# Tuning a minibinder against a Holliday junction resolvase

A helix-borne tryptophan was the most distinctive residue of this site on a Holliday junction resolvase, an enzyme that cuts four-way DNA junctions. The site also included a helix bearing arginines, a leucine and an aspartate, and a loop with adjacent histidine and tyrosine rings.

Target sequence: MKEPKSYRCKPKRPNPFAEGKDTSKTRHGLKSEKRVADKLGARLTIGSGAKDGQKSDATLNTDHYNFRIECKATKNASFSLKHDILEKIRREALDTGRTPVLTISFTNELGEAKQGGDYAVIPMWLFNEVFCDVT

Starting 92-residue minibinder: MTLEEAVEEYLRGAPELSLRERELVHLMGELRSDPDFSEERVDRLIRAFLKQWSESEVLRAVRAFRKILREQGLDPEPFTEEKVRRIAREMQ

This is the structural model for those sequences.
């Protein structure tokens, strides 16, 4: 019995439930968003994860700035950052009088962050004002 | 010089403005440069800040931004102190 490769382990026919894993993709994104919000001390707004997940309103109020935080996660080795996505995030924050933050999390297949896999994308003027004393 | 650059240059020379006031100046500049600029969006931005910061903080930011616009040869309307005071009264 030496059927090539894993015929004892031959993959079952694609499980119909594998195609139904849209729910687990949505849950993966929500899990990552909650983890990132907790890490930042940000508040998730009710209903933000109830629909598309993309309408989550993670907000962080400080003594000096009020942020609107958009959380993105990927299991892939790369993330495509398009300018129109940044413009949309900025406009949504602006419409509520907030400064935009995009977070990007690189995760494993379980949706857990890789070591050093969390990044924040902020406006350059903010970086300059907070971390640079000239210019 | 772009409006964004003019805001940054002005703020470097304005140490008296707080971080809150600077944030609003930056956001007004972003709004003014937005292709979908409108007076309604100015009203919403001012209202959003008045929920969180004092009227005097918002007024100082608006005065600074009006000065930036004039120095750039741009119309300072509709960023006015009268708008700030009106919206503040409406929110009471």
């Amino acid at each position: 019995m030496k059927e090539p490769k894993s015929y004892r382990c031959k993959p079952k026919r694609p499980n119909p439930f594998a195609e139904g894993k849209d729910t687990s993709k949505t849950r993966h994104g929500l899990k990552s968003e909650k983890r990132v919000a907790d890490k930042l001390g940000a508040r998730l707004t009710i209903g933000s994860g109830a629909k598309d997940g993309q309408k989550s309103d993670a907000t962080l109020n400080t003594d000096h700035y009020n942020f609107r935080i958009e959380c993105k996660a990927t299991k892939n080795a790369s993330f495509s950052l398009k300018h129109d996505i940044l413009e949309k995030i900025r406009r949504e924050a602006l419409d509520t009088g907030r400064t935009p933050v995009l977070t990007i999390s690189f995760t494993n297949e379980l949706g857990e962050a890789k070591q050093g896999g969390d990044y924040a994308v902020i406006p350059m003027w903010l970086f300059n004002e907070v971390f640079c004393d000239v210019t | 010089m772009t409006l964004e650059e003019a805001v940054e240059e002005y703020l470097r020379g304005a140490p008296e403005l707080s971080l809150r006031e600077r944030e609003l100046v930056h956001l007004m500049g972003e709004l003014r440069s937005d292709p979908d600029f409108s007076e309604e969006r100015v009203d919403r931005l001012i209202r959003a800040f008045l929920k969180q910061w004092s009227e005097s903080e918002v007024l100082r930011a608006v005065r600074a931004f009006r000065k930036i616009l004039r120095e750039q040869g741009l119309d300072p309307e509709p960023f006015t102190e009268e708008k700030v005071r009106r919206i503040a009264r409406e929110m009471q």

All structures and binding effects here were model predictions, so experiments might show something different.

The binder met the target mainly through its second and third helices. Each trial was compared with the parent sequence, meaning the best design up to that point. Residues mentioned with numbers below 60 belong to the binder, and those above 60 to the target.

## Helix 2 and its neighbours

The predicted binding call for E23Q was a gain. In helix 2, Glu23 had rested against target Tyr65 and hydrogen-bonded to Thr99. Glutamine kept both contacts and added a hydrogen bond to the Asn66 backbone. An amide can donate hydrogen bonds where a carboxylate only accepts them, which probably suited this spot. The replacement entered the parent sequence.

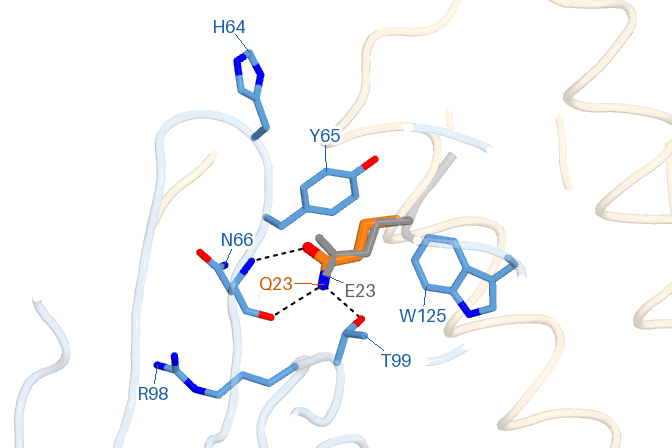
E23Q near His64, Tyr65, Asn66 and Thr99, with the old side chain gray, the new one orange and target residues blue. These views use one predicted model apiece and draw its polar contacts as dashes; the discussion ignores those that don't recur across predictions.

In summary, H26Y/A48V was a predicted setback. Tyr26 kept the histidine's contact with Trp125 and its hydrogen bond to Glu129, while position 48 in helix 3 still only grazed Thr96 and Gly97. Leu27 lost touch with Arg98, perhaps displaced by the added bulk, but neither replacement could be blamed alone.

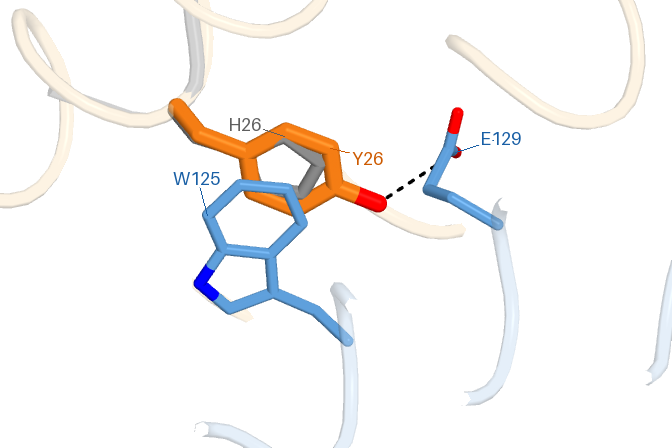
H26Y beside target Trp125 and Glu129.

Per the model, L31N/Q52I probably left recognition of the target intact. Asn31 in helix 2 gave up most of the leucine's contact with Leu94. In helix 3, Ile52 traded a hydrogen bond to Asn66 for packing against Asn66 and Arg98. The effects may have cancelled, and the parent sequence stayed.

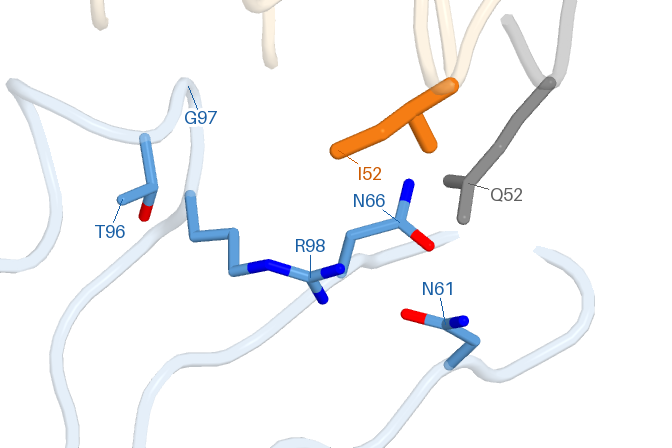
Q52I near target Asn66 and Arg98.

With L19I applied, predicted binding went down sharply. Both side chains lay against His64 and Tyr65, so the contacts did not explain the size of the drop. Isoleucine branches close to the backbone and may have fitted helix 2 less comfortably.

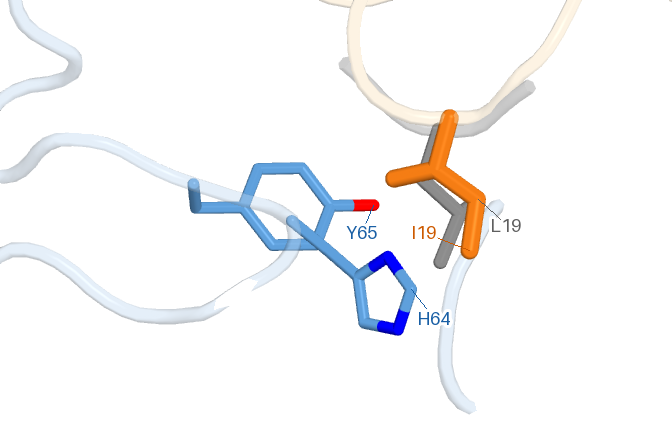
L19I beside target His64 and Tyr65.

The L27E variant looked like a far worse binder than the parent sequence in the prediction. Leu27, in helix 2, had nestled against Leu94, Gly97 and Arg98, whereas with glutamate the model could not place the binder reliably. Burying a charge against Leu94 was probably too costly.

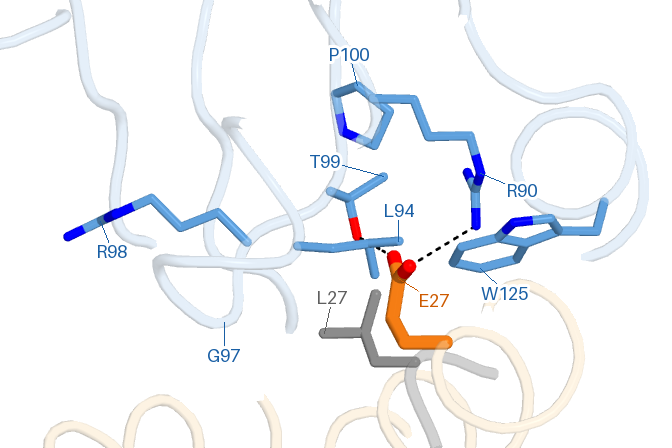
L27E near target Leu94, Gly97 and Arg98.

## Helix 1 and the His64 loop

The computed call for L11Y/R20W was a large loss. Position 11 in helix 1 merely went from brushing Glu129 to brushing Asp133. In helix 2, Arg20 had hydrogen-bonded to the backbone of Asp63 and His64, but tryptophan only leaned on His64. Losing those bonds was a plausible cause, though the pairing left it unproven.

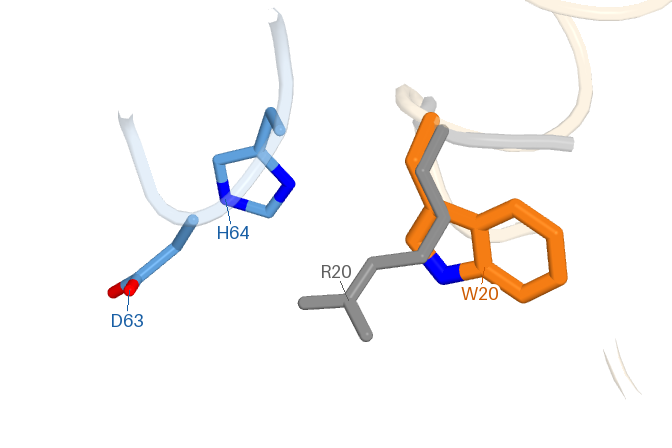
R20W beside target Asp63 and His64.

E8Q came out as a neutral change in the model. Glutamate and glutamine both touched Trp125 from helix 1, suggesting that this contact did not depend on charge. It was not kept.

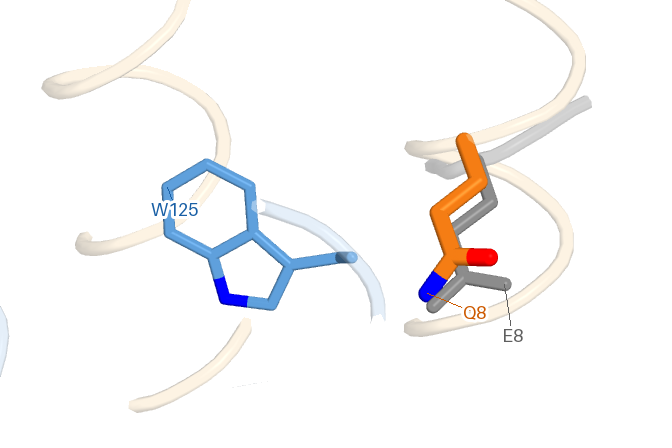
E8Q beside target Trp125.

## The Leu94 helix

According to the model, L27A probably impaired recognition. Alanine hardly reached Leu94 and lost the leucine's contacts with Gly97 and Arg98. Together with L27E, this suggested that position 27 needed both nonpolar character and enough size to fill the space.

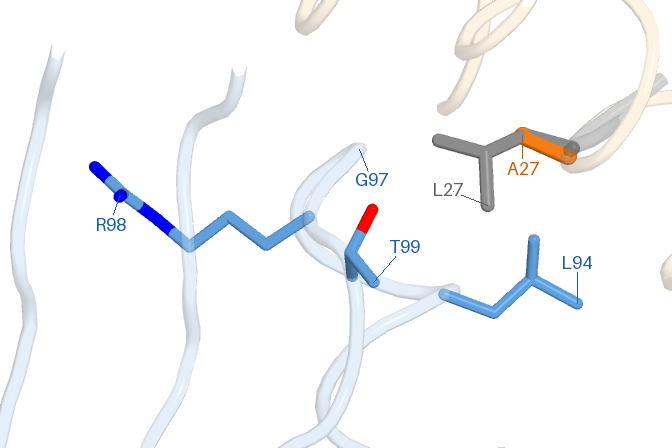
L27A near target Leu94, Gly97 and Arg98.

When D34E was applied, modelled binding stayed flat. Asp34, in the loop after helix 2, had formed a salt bridge with Arg91. The longer glutamate paired with Arg90 instead and touched Leu94, apparently an even trade. Aspartate remained.

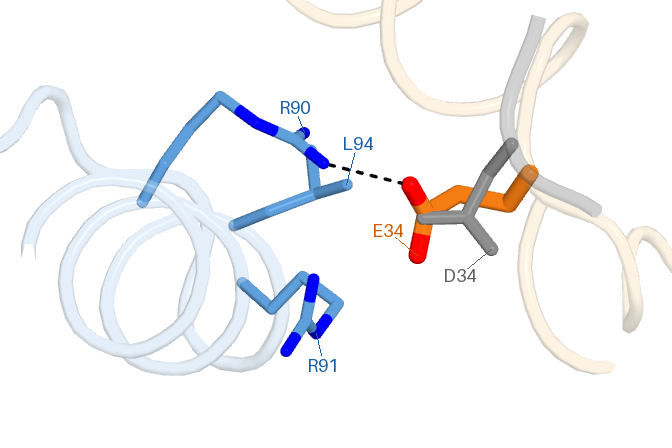
D34E near target Arg90, Arg91 and Leu94.

The L45F/F49Y variant looked like a better predicted binder than the parent sequence. In helix 3, Leu45 had only skimmed Leu94 and Gly97, but phenylalanine settled against both, while Tyr49 kept the old contact with Gly97. Gln23 also gained a hydrogen bond to the His64 backbone and contact with Trp125. Glycine has no side chain, so a ring can approach it closely. Fuller packing may explain the gain, but the replacements were not separated, and both were carried forward.

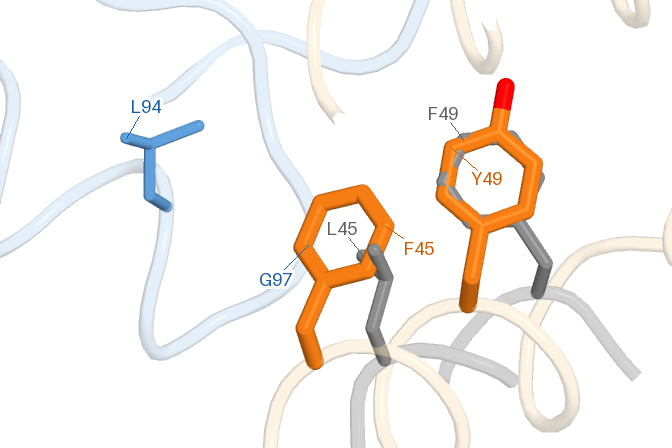
L45F/F49Y beside target Leu94 and Gly97.

For R41Q, the predicted call was a heavy loss. Arg41 in helix 3 had lain along Arg91 and formed a salt bridge with Asp95, whereas the shorter, neutral glutamine held no lasting contact. The bridge and packing seemingly outweighed any repulsion between the two arginines.

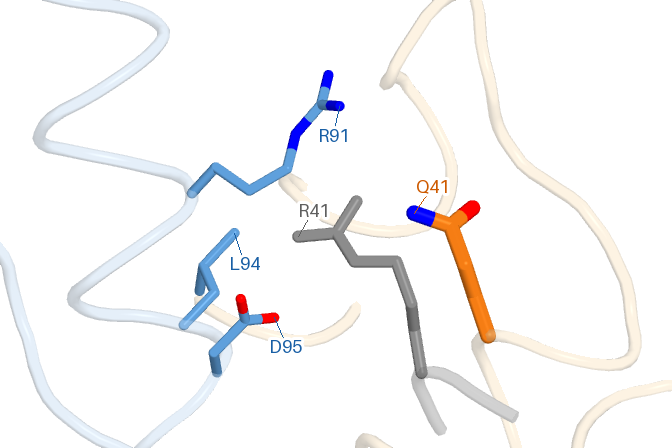
R41Q near target Arg91 and Asp95.

## From Tyr65 to Trp125

R20F/Q23R amounted to a major computed setback. Arg20 had hydrogen-bonded to the Asp63 backbone, and Gln23 to Thr99 and the backbone of His64 and Asn66. With both replaced, no trustworthy bound arrangement emerged. A phenyl ring cannot supply such bonds, and arginine may have been too long for position 23, but either could have been responsible.

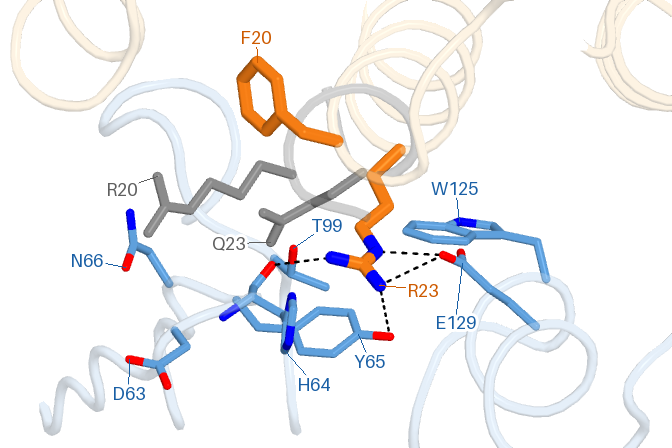
R20F/Q23R near target Asp63, His64, Tyr65, Asn66 and Thr99.

Per the model, Q23N/E30F probably left recognition about unchanged. The shorter Asn23 kept Tyr65 and Thr99 but lost its backbone hydrogen bonds and its contact with Trp125. Further along helix 2, Phe30 gave up the glutamate's hydrogen bond to Trp125 and spread across Arg90, Leu94, Pro123 and Trp125. A gain at one position may have masked a loss at the other, and neither was kept.

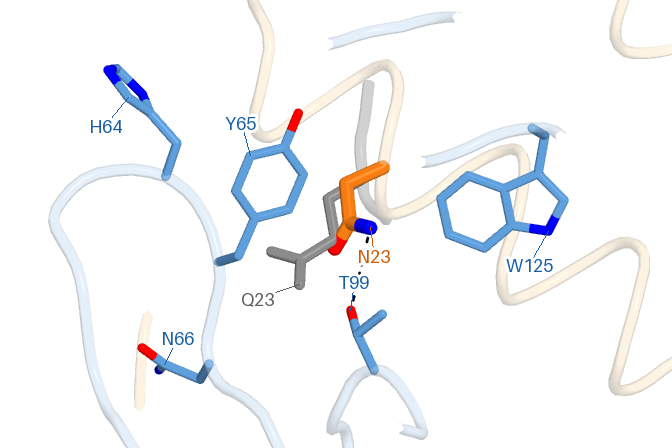
Q23N near target His64, Tyr65, Asn66 and Thr99.

With E30A, predicted binding went up. Glu30 had touched Arg90 and Leu94 and hydrogen-bonded to Trp125, while alanine touched only Leu94. Elsewhere, Asp34 switched its salt bridge from Arg90 to Arg91, and Trp53 gained contact with Tyr65. The glutamate's hydrogen bond may not have repaid the cost of stripping water from a charge beside nonpolar residues. Ala30 joined the parent sequence.

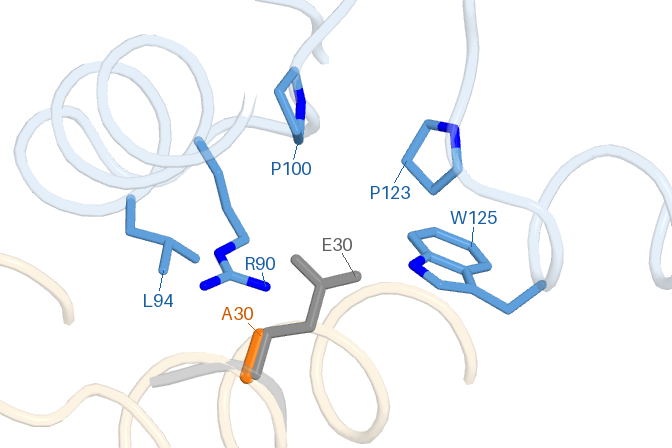
E30A near target Arg90, Leu94 and Trp125.

## The Asn66 edge

In the model, the W53F variant looked like a much worse binder than the parent sequence. From the loop after helix 3, Trp53 had spanned His64, Tyr65 and Asn66, but phenylalanine reached only Asn66. The smaller ring was probably unable to cover this stretch.

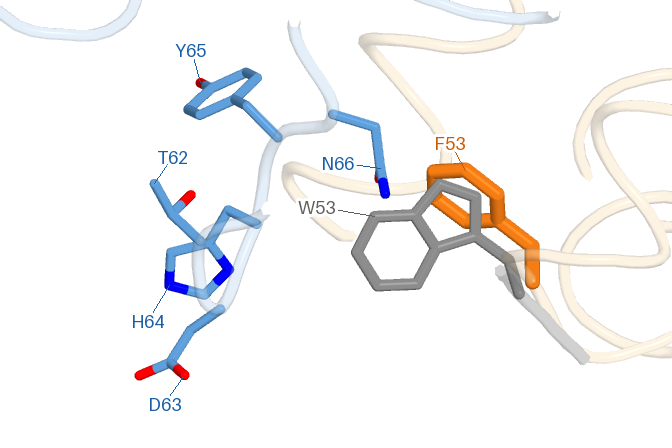
W53F beside target His64, Tyr65 and Asn66.

The predicted call for Q52N/W53F was a large loss. Gln52 had only brushed Asn61, Asn66 and Arg98, and asparagine sat against Asn66. Phe53 again missed His64 and Tyr65, while Gln23 lost a hydrogen bond to Asn66 and Phe45 lost Leu94. Since W53F alone had fared similarly, Asn52 evidently did not rescue it.

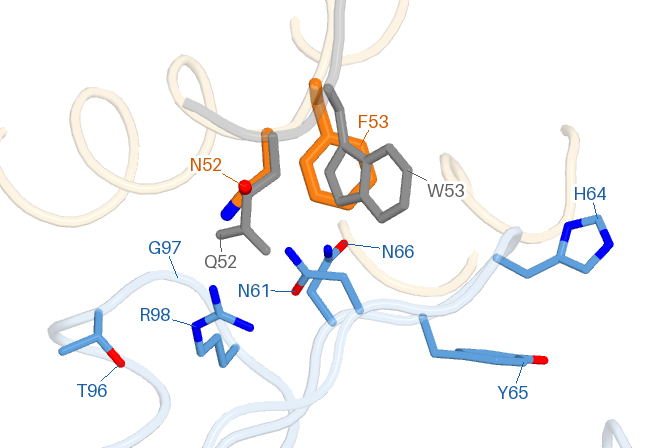
Q52N/W53F near target Asn61, His64, Tyr65 and Asn66.

## The assembled interface

The best design carried E23Q/E30A/L45F/F49Y. It was predicted to bind far better than the starting design, with a confidently modelled interface.

Final sequence: MTLEEAVEEYLRGAPELSLRERQLVHLMGALRSDPDFSEERVDRFIRAYLKQWSESEVLRAVRAFRKILREQGLDPEPFTEEKVRRIAREMQ

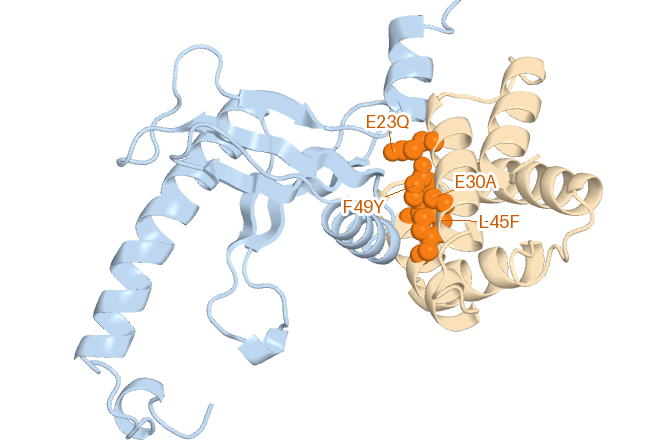
The final complex, with the target pale blue, the binder pale orange and side chains that differ from the start as orange spheres.

Along the target's His64 to Asn66 stretch, the predictions favored glutamine at binder position 23 for hydrogen bonding, leucine at 19 and the broad tryptophan ring at 53. Arg20 was also worth keeping for its bond to the Asp63 backbone, although it was only ever replaced in pairs.

Around target Leu94 and Gly97, they favored nonpolar packing from Leu27, the Phe45/Tyr49 pair and alanine rather than glutamate at 30. The surrounding charges were met by Arg41 and Arg44 at Asp95 and by Asp34 and Asp36 at Arg91, while His26 lay against Trp125 and bonded to Glu129. Positions 8 and 34 tolerated conservative replacements.

The predictions argued against a charged or very small side chain at 27, isoleucine at 19, a smaller ring at 53 and giving up the arginine at 41.